Designing a minibinder against a DUF4325 protein

Our target was a DUF4325 domain-containing protein from Gammaproteobacteria, or possibly one domain of it. The site comprised an acidic loop, a pair of arginines and a small hydrophobic patch.

Target sequence: MIKTITIVNDFSQSPYGRNEDDVTPEEYKNTGKAFRETLLAPALRDKSNDKVIVVLTGYNRYGRSFLDEAFGGLIRKDGFTYQELLKRLEYKHDTVKSIVNLISERLVKAAKDLGQLPDEDI

Starting binder, 73 residues: QSYSEAEIEEMAEIIEFIEWDLEIAQELIGRLQAMRQNGEDPEDIRRVRNRLEITLSDIEEDIEELASIMEQQ

A model of the two together, with the target as the first chain:
């Protein structure tokens, strides 16, 4: 099966913040941690989902910290490997390519930090 | 022209991120002033200050990325 998650429809019209340390409790529901824990990681843990597609289209103002927590956190906190995510995770934004590039960079950074990929400049 | 169309588009997108984060930083400064005047929870004030610090760090990273693109000629 393919699971599609459209952030503005399925999660929040105002994605905002990293986690409980940089928003108030009432804002936590919009954070990258909340998105990862309530929607993204559970969808990836569901073995019936051969692919999980995250559609970021419909909102342009994602913060670096939101994307890093939501996607990099899959590797750092939820135990996914970079190789598994290459097979099962897709993410797209129809109009702002830099959002997609940033997500890719955050996944690679998390993978390198956990020794799943080599550091090319070290 | 010395930059490709893709590089120009990427630079324009990064400039939009910087502009949006500057607006967020201005809102957070005003919010912090209001929270202190209203005697709100010190832990919430600390969280909003952390958001401001992260927002400023994001702007710095965007500027570095922009400079990196400009130097790759």

The binder's first helix lay against target R61 and the patch around V96, while its second met target R64 and the acidic loop around D22. Every structure and outcome here was computed, with no experimental confirmation. Each trial changed the best binder so far, which we'll call the parent.

1. We began with L28->V + R31->Y + E61->K. L28 grazed target Y16, while R31 and E61 formed salt bridges with target E27 and R64. Predicted affinity seemed far lower than the parent's, and the variant could not be placed reliably. Removing both bridges and putting lysine beside an arginine may have contributed.

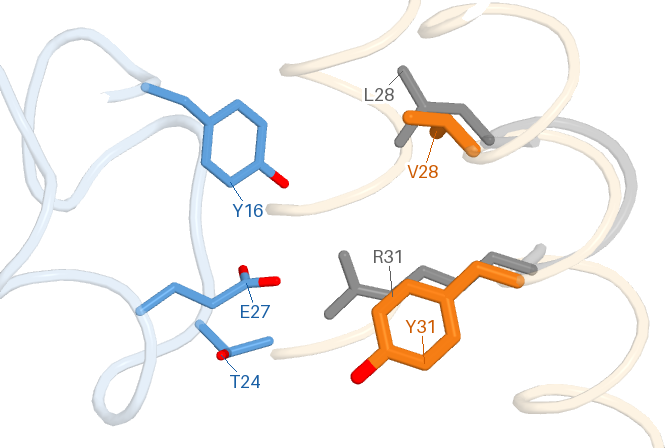
R31->Y and L28->V near target Y16, T24 and E27, with old side chains gray, new ones orange and target residues blue. Here and below, any dashes link polar atoms that lie close in one sampled model; the text counts only contacts that most of the models share.

2. Next came E10->R + E13->Q + R47->K. E10 brushed target S98, E13 hydrogen-bonded to target K97 and S98, and R47 lay along the acidic loop. With these changes, modelled binding weakened sharply. No dependable pose emerged, so we could not single out a cause.

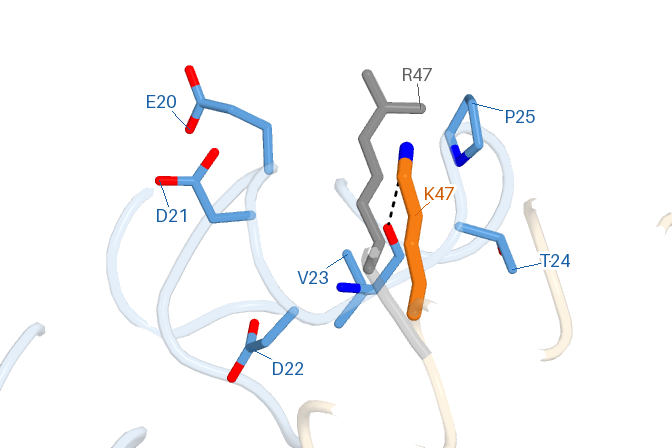
R47->K beside the target stretch from E20 to P25.

3. E9->Q changed a first-helix residue with no lasting target contact. The predicted interface was likely better, and this variant became the parent. Q9 made no steady contact either, but binder E65 gained a salt bridge to target R64, while binder E13 lost its bond to the target K97 backbone. Any benefit was presumably indirect.

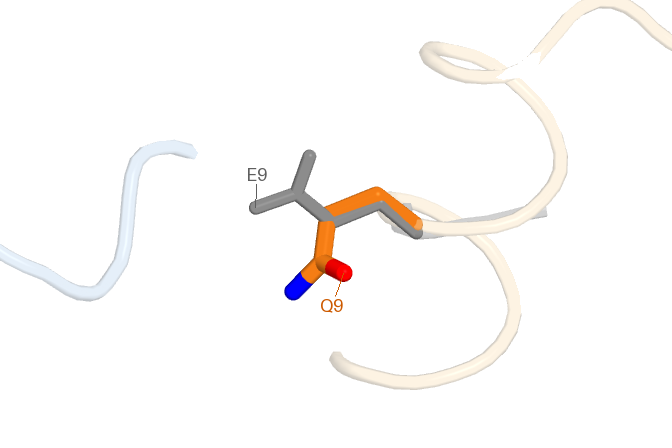
E9->Q, with no target residue near enough to draw.

4. In E23->G + R47->M + I54->V, the old glutamate paired with target R61, the arginine bonded to the target E20 backbone, and the isoleucine rested on target D22. Computed affinity declined steeply. The binder found no convincing position, perhaps because polar contacts were removed and glycine loosened the helix.

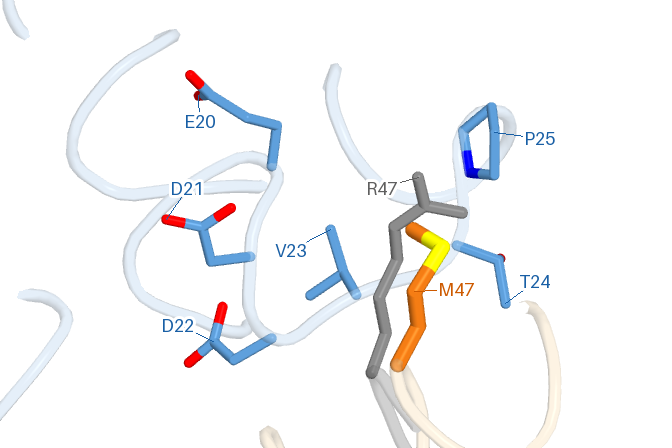
R47->M, overlaid on the earlier design's pose, near target E20 to P25.

5. E13->Q + E23->K + D44->E altered residues touching target V96 and S98, R61, and T24, respectively. Affinity appeared far lower in the prediction, and the arrangement of the complex was uncertain. Lysine facing target R61 could have been repulsive, though it was never tested alone.

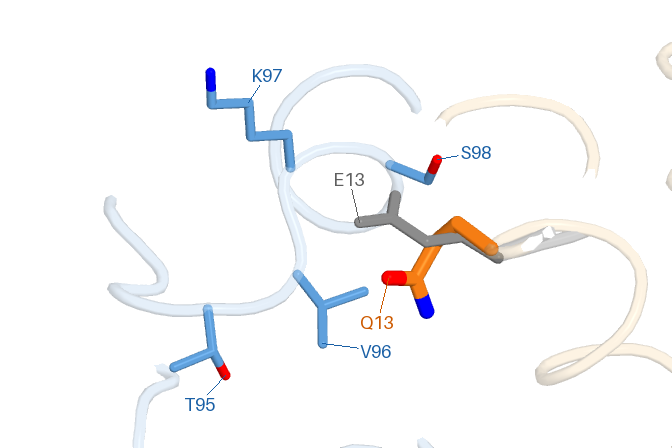
E13->Q, superimposed on the earlier design's pose, near target T95, V96, K97 and S98.

6. I24->D replaced a first-helix isoleucine that had no stable contact with the target. Once it was applied, predicted binding strengthened, and we carried it forward with Q9. D24 formed a salt bridge to target R61, joining binder E23, and a second carboxylate on that arginine probably helped. A close approach between like charges, binder E65 and target E105, also disappeared.

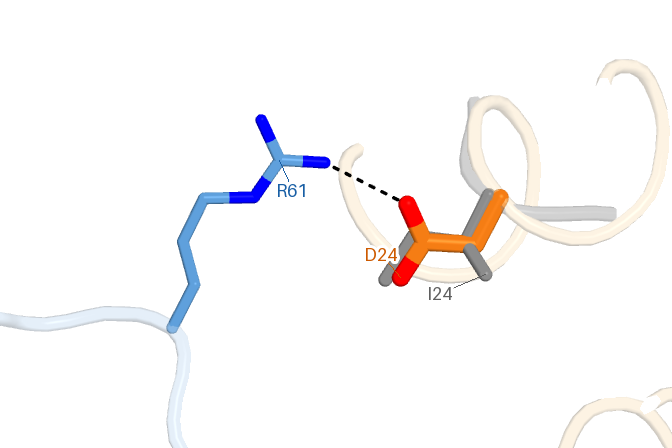
I24->D beside target R61.

7. E16->A shortened another first-helix residue without a steady target partner. The computed interface was likely about equal to that of the parent, which we kept. A16 also stayed out of contact, and although binder F17 regained its packing against target I99, that brought no evident advantage.

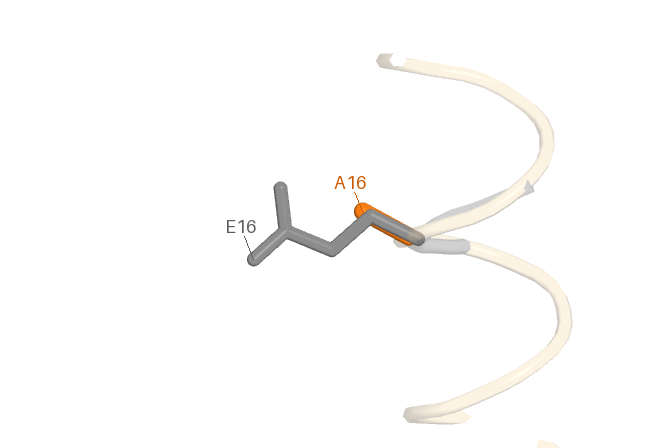
E16->A, with no target residue within drawing distance.

8. E23->D + R31->Y + D44->S involved the salt bridges to target R61 and E27 and the contact with target T24. Expected affinity fell a long way, and no trustworthy pose remained. Aspartate kept the charge but may have lacked the reach, and tyrosine offered target E27 no positive partner.

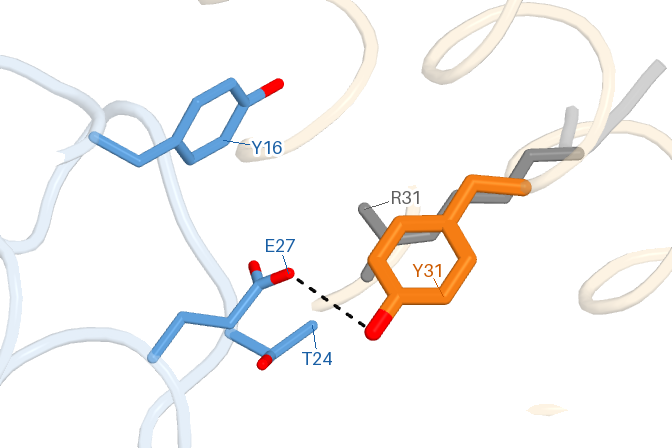
R31->Y near target Y16, T24 and E27.

9. D58->K reversed the charge of a second-helix residue lying against target R64. The variant's modelled affinity seemed far below the parent's. Its placement was unresolved, and repulsion between lysine and arginine was one plausible contributor.

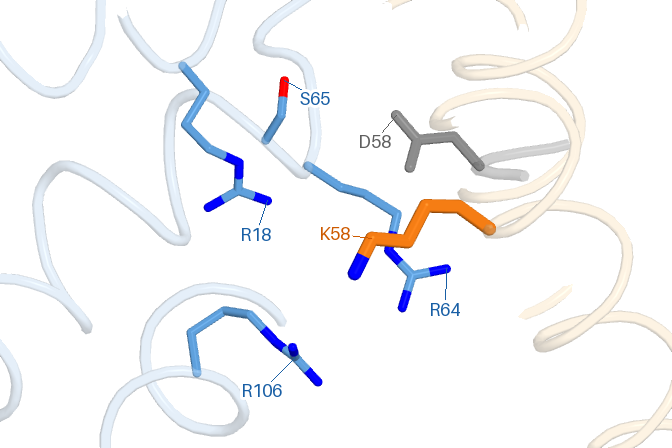
D58->K among target R18, R64, S65 and R106.

10. We then tried R31->H + D44->N + R51->F. R31 paired with target E27 and D44 touched target T24, while R51 lay against target Y16 and G17, bridged to D22 and hydrogen-bonded to S65. Predicted binding weakened greatly. N44 and F51 kept the packing, but H31 lost contact and F51 made neither polar bond. Binder D58 gained a bond to the target R64 backbone, apparently too little to replace two salt bridges.

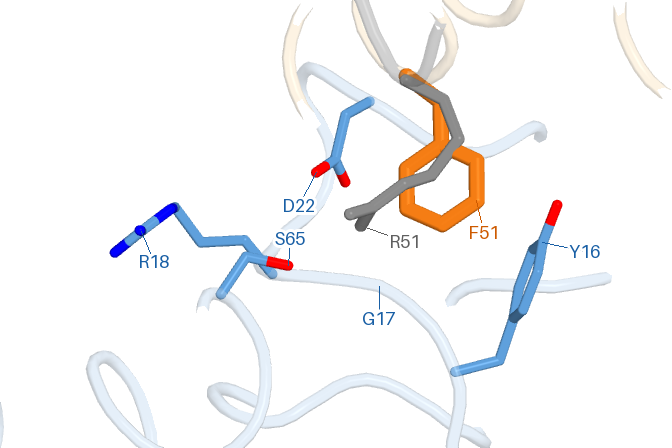
R51->F near target Y16, G17, D22 and S65.

11. D44->G + R51->N + D62->S spanned the second helix, where D44 touched target T24, and R51 and D62 bridged to target D22 and R64. The modelled interface was likely far worse, with no reliable pose. The smaller, neutral replacements probably gave up too much charge pairing.

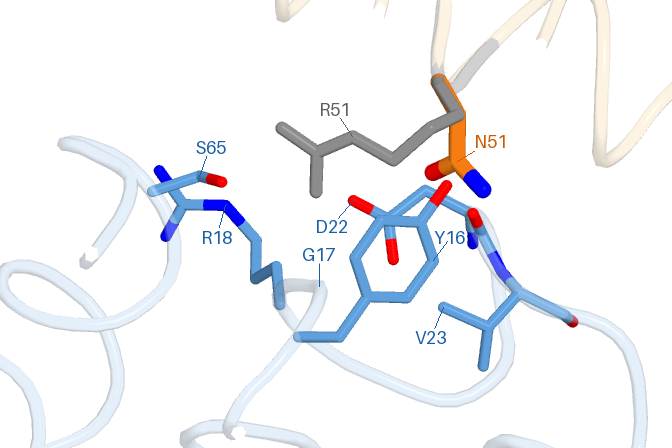
R51->N, laid onto the earlier design's pose, near target Y16, G17, D22 and S65.

12. R47->Q changed only the arginine that bonded to the target E20 backbone and lay along target D21, D22 and V23. Computed affinity dropped sharply, and the binder had no well-defined position. Glutamine could still donate hydrogen bonds, so arginine's length or charge seemed to matter at this acidic loop.

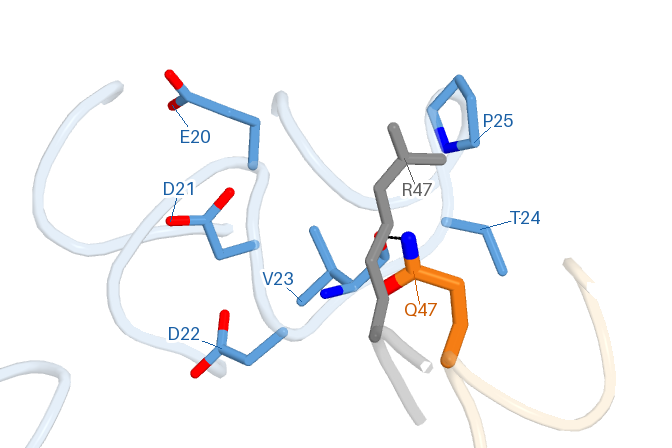
R47->Q beside target E20, D21, D22 and V23.

13. R47->L put a hydrophobic residue at that same loop contact. Predicted affinity appeared much lower than the parent's. L47 sat against target D22, V23 and T24 without the backbone bond. Binder R51 took over target E27 from binder R31, and binder D44 and N50 lost packing. The arginine may therefore have held its neighbours in register too.

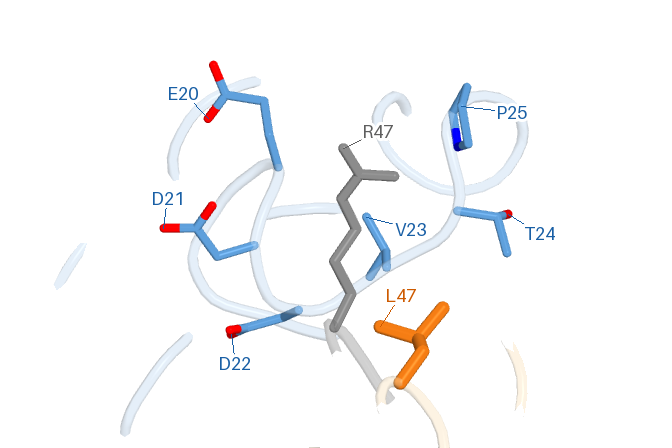
R47->L alongside target E20 to P25.

14. In E10->Y + R51->N + I54->L, the old glutamate skimmed target S98, the arginine bonded to target D22 and S65, and the isoleucine leaned on target D22. With these applied, modelled binding weakened greatly. Y10 packed against target S98, N51 and L54 still touched target D22, and N51 hydrogen-bonded to target Y16. Binder D58 also bonded to the target R64 backbone. As with phenylalanine at 51, the missing salt bridge was a suspect, though no trial isolated it.

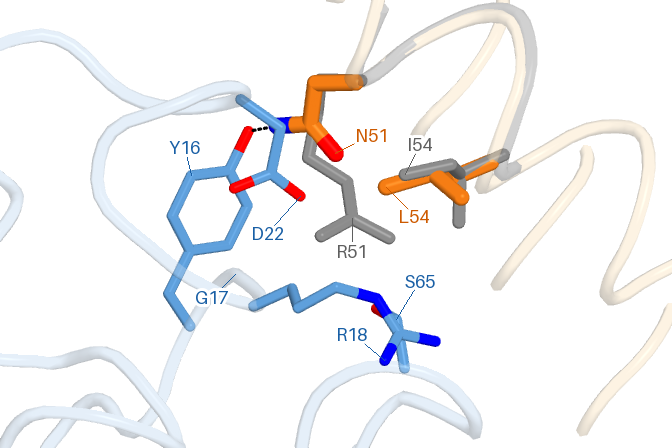
R51->N and I54->L near target Y16, D22 and S65.

15. E23->P + R47->E + N50->S replaced a partner of target R61 and two residues bonded to the target backbone at E20 and D21. The predicted interface was likely much worse, and no credible complex formed. Proline may have distorted the first helix, while the acidic loop may have repelled the new glutamate.

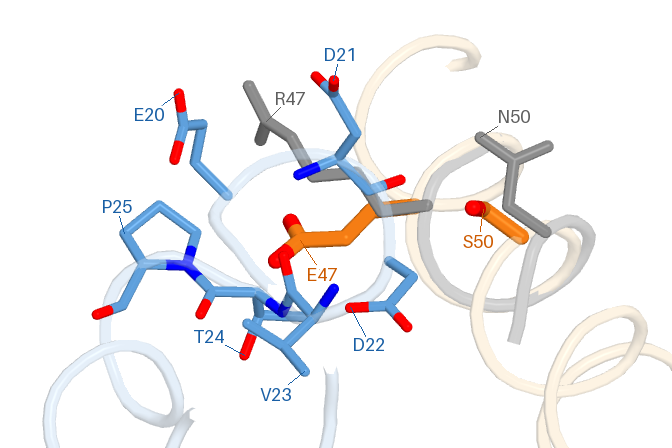
R47->E and N50->S, overlaid on the earlier design's pose, near target E20 to P25.

16. R31->M changed just the first-helix arginine paired with target E27. Expected affinity declined steeply. M31 made no lasting contact, binder D44 and R47 lost some of their loop packing, and binder E65 again approached target E105. That one salt bridge seemed to steady the surrounding interface.

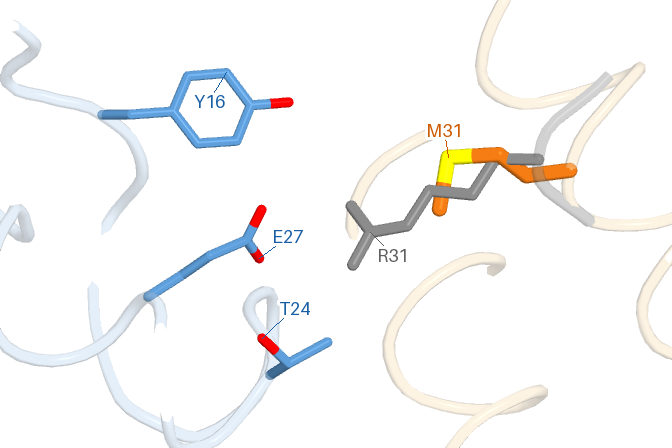
R31->M near target Y16, T24 and E27.

17. D58->T exchanged the aspartate against target R64 for a neutral, branched residue. Computed affinity seemed far lower, and the pose was uncertain. Since lysine had also fared badly here, the loss of aspartate's negative charge or fit was a likelier common cause than repulsion.

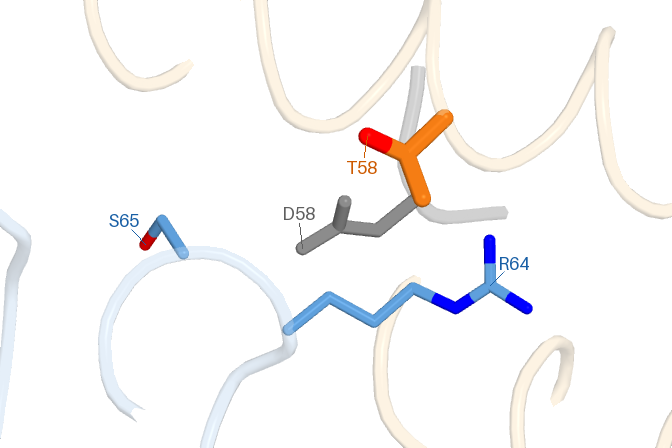
D58->T beside target R64 and S65.

18. G30->V + I59->T + D62->Y altered two positions without steady target contacts and an aspartate bridged to target R64. With these changes, predicted binding strengthened, and all three were kept. Binder Y62 packed against target R64 and L102, while V30 and T59 still had no regular partner. Binder F17 regained target I99, and binder D58 bonded to the target S65 backbone. The ring's broad surface may have outweighed the lost bridge, but we could not credit any one change.

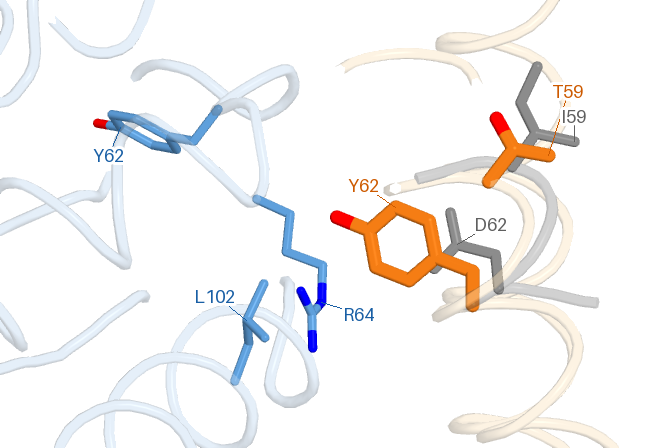
Binder D62->Y and I59->T near target Y62, R64 and L102.

The best design overall carried E9->Q + I24->D + G30->V + I59->T + D62->Y. It was predicted to bind far better than the start, with a confidently modelled interface.

Final binder: QSYSEAEIQEMAEIIEFIEWDLEDAQELIVRLQAMRQNGEDPEDIRRVRNRLEITLSDTEEYIEELASIMEQQ

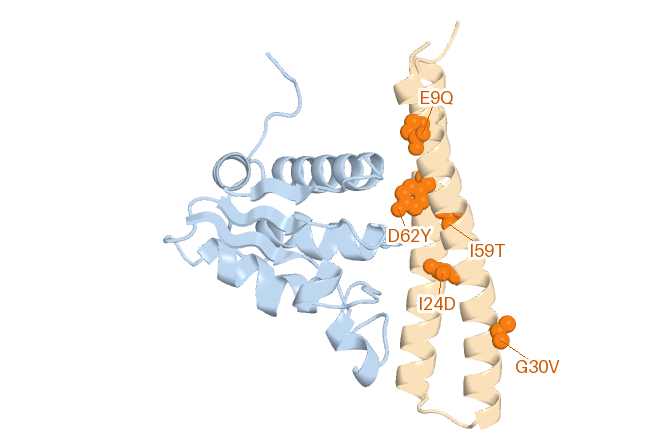
The final complex, with the target pale blue, the binder pale orange and side chains that differ from the start as orange spheres.

So what did this target want? On its acidic side, the predictions favored binder arginines: R31 for target E27, R47 along the loop and, on less direct evidence, R51 for target D22 and S65. Binder D44, N50 and I54 supplied further loop contacts. At the target's arginines, the predictions favored mostly acids, with binder E23 and D24 at R61, and binder D58 and E61 at R64.

The preferred design also used aromatic side chains for packing: F17 on target V96 and I99, W20 on target N60 and R61, and Y62 on target R64 and L102. Binder E13 added hydrogen bonds to target S98. The changes to avoid, by these predictions, were neutral replacements for binder R31, R47 or D58 and positive charges facing the target's arginines.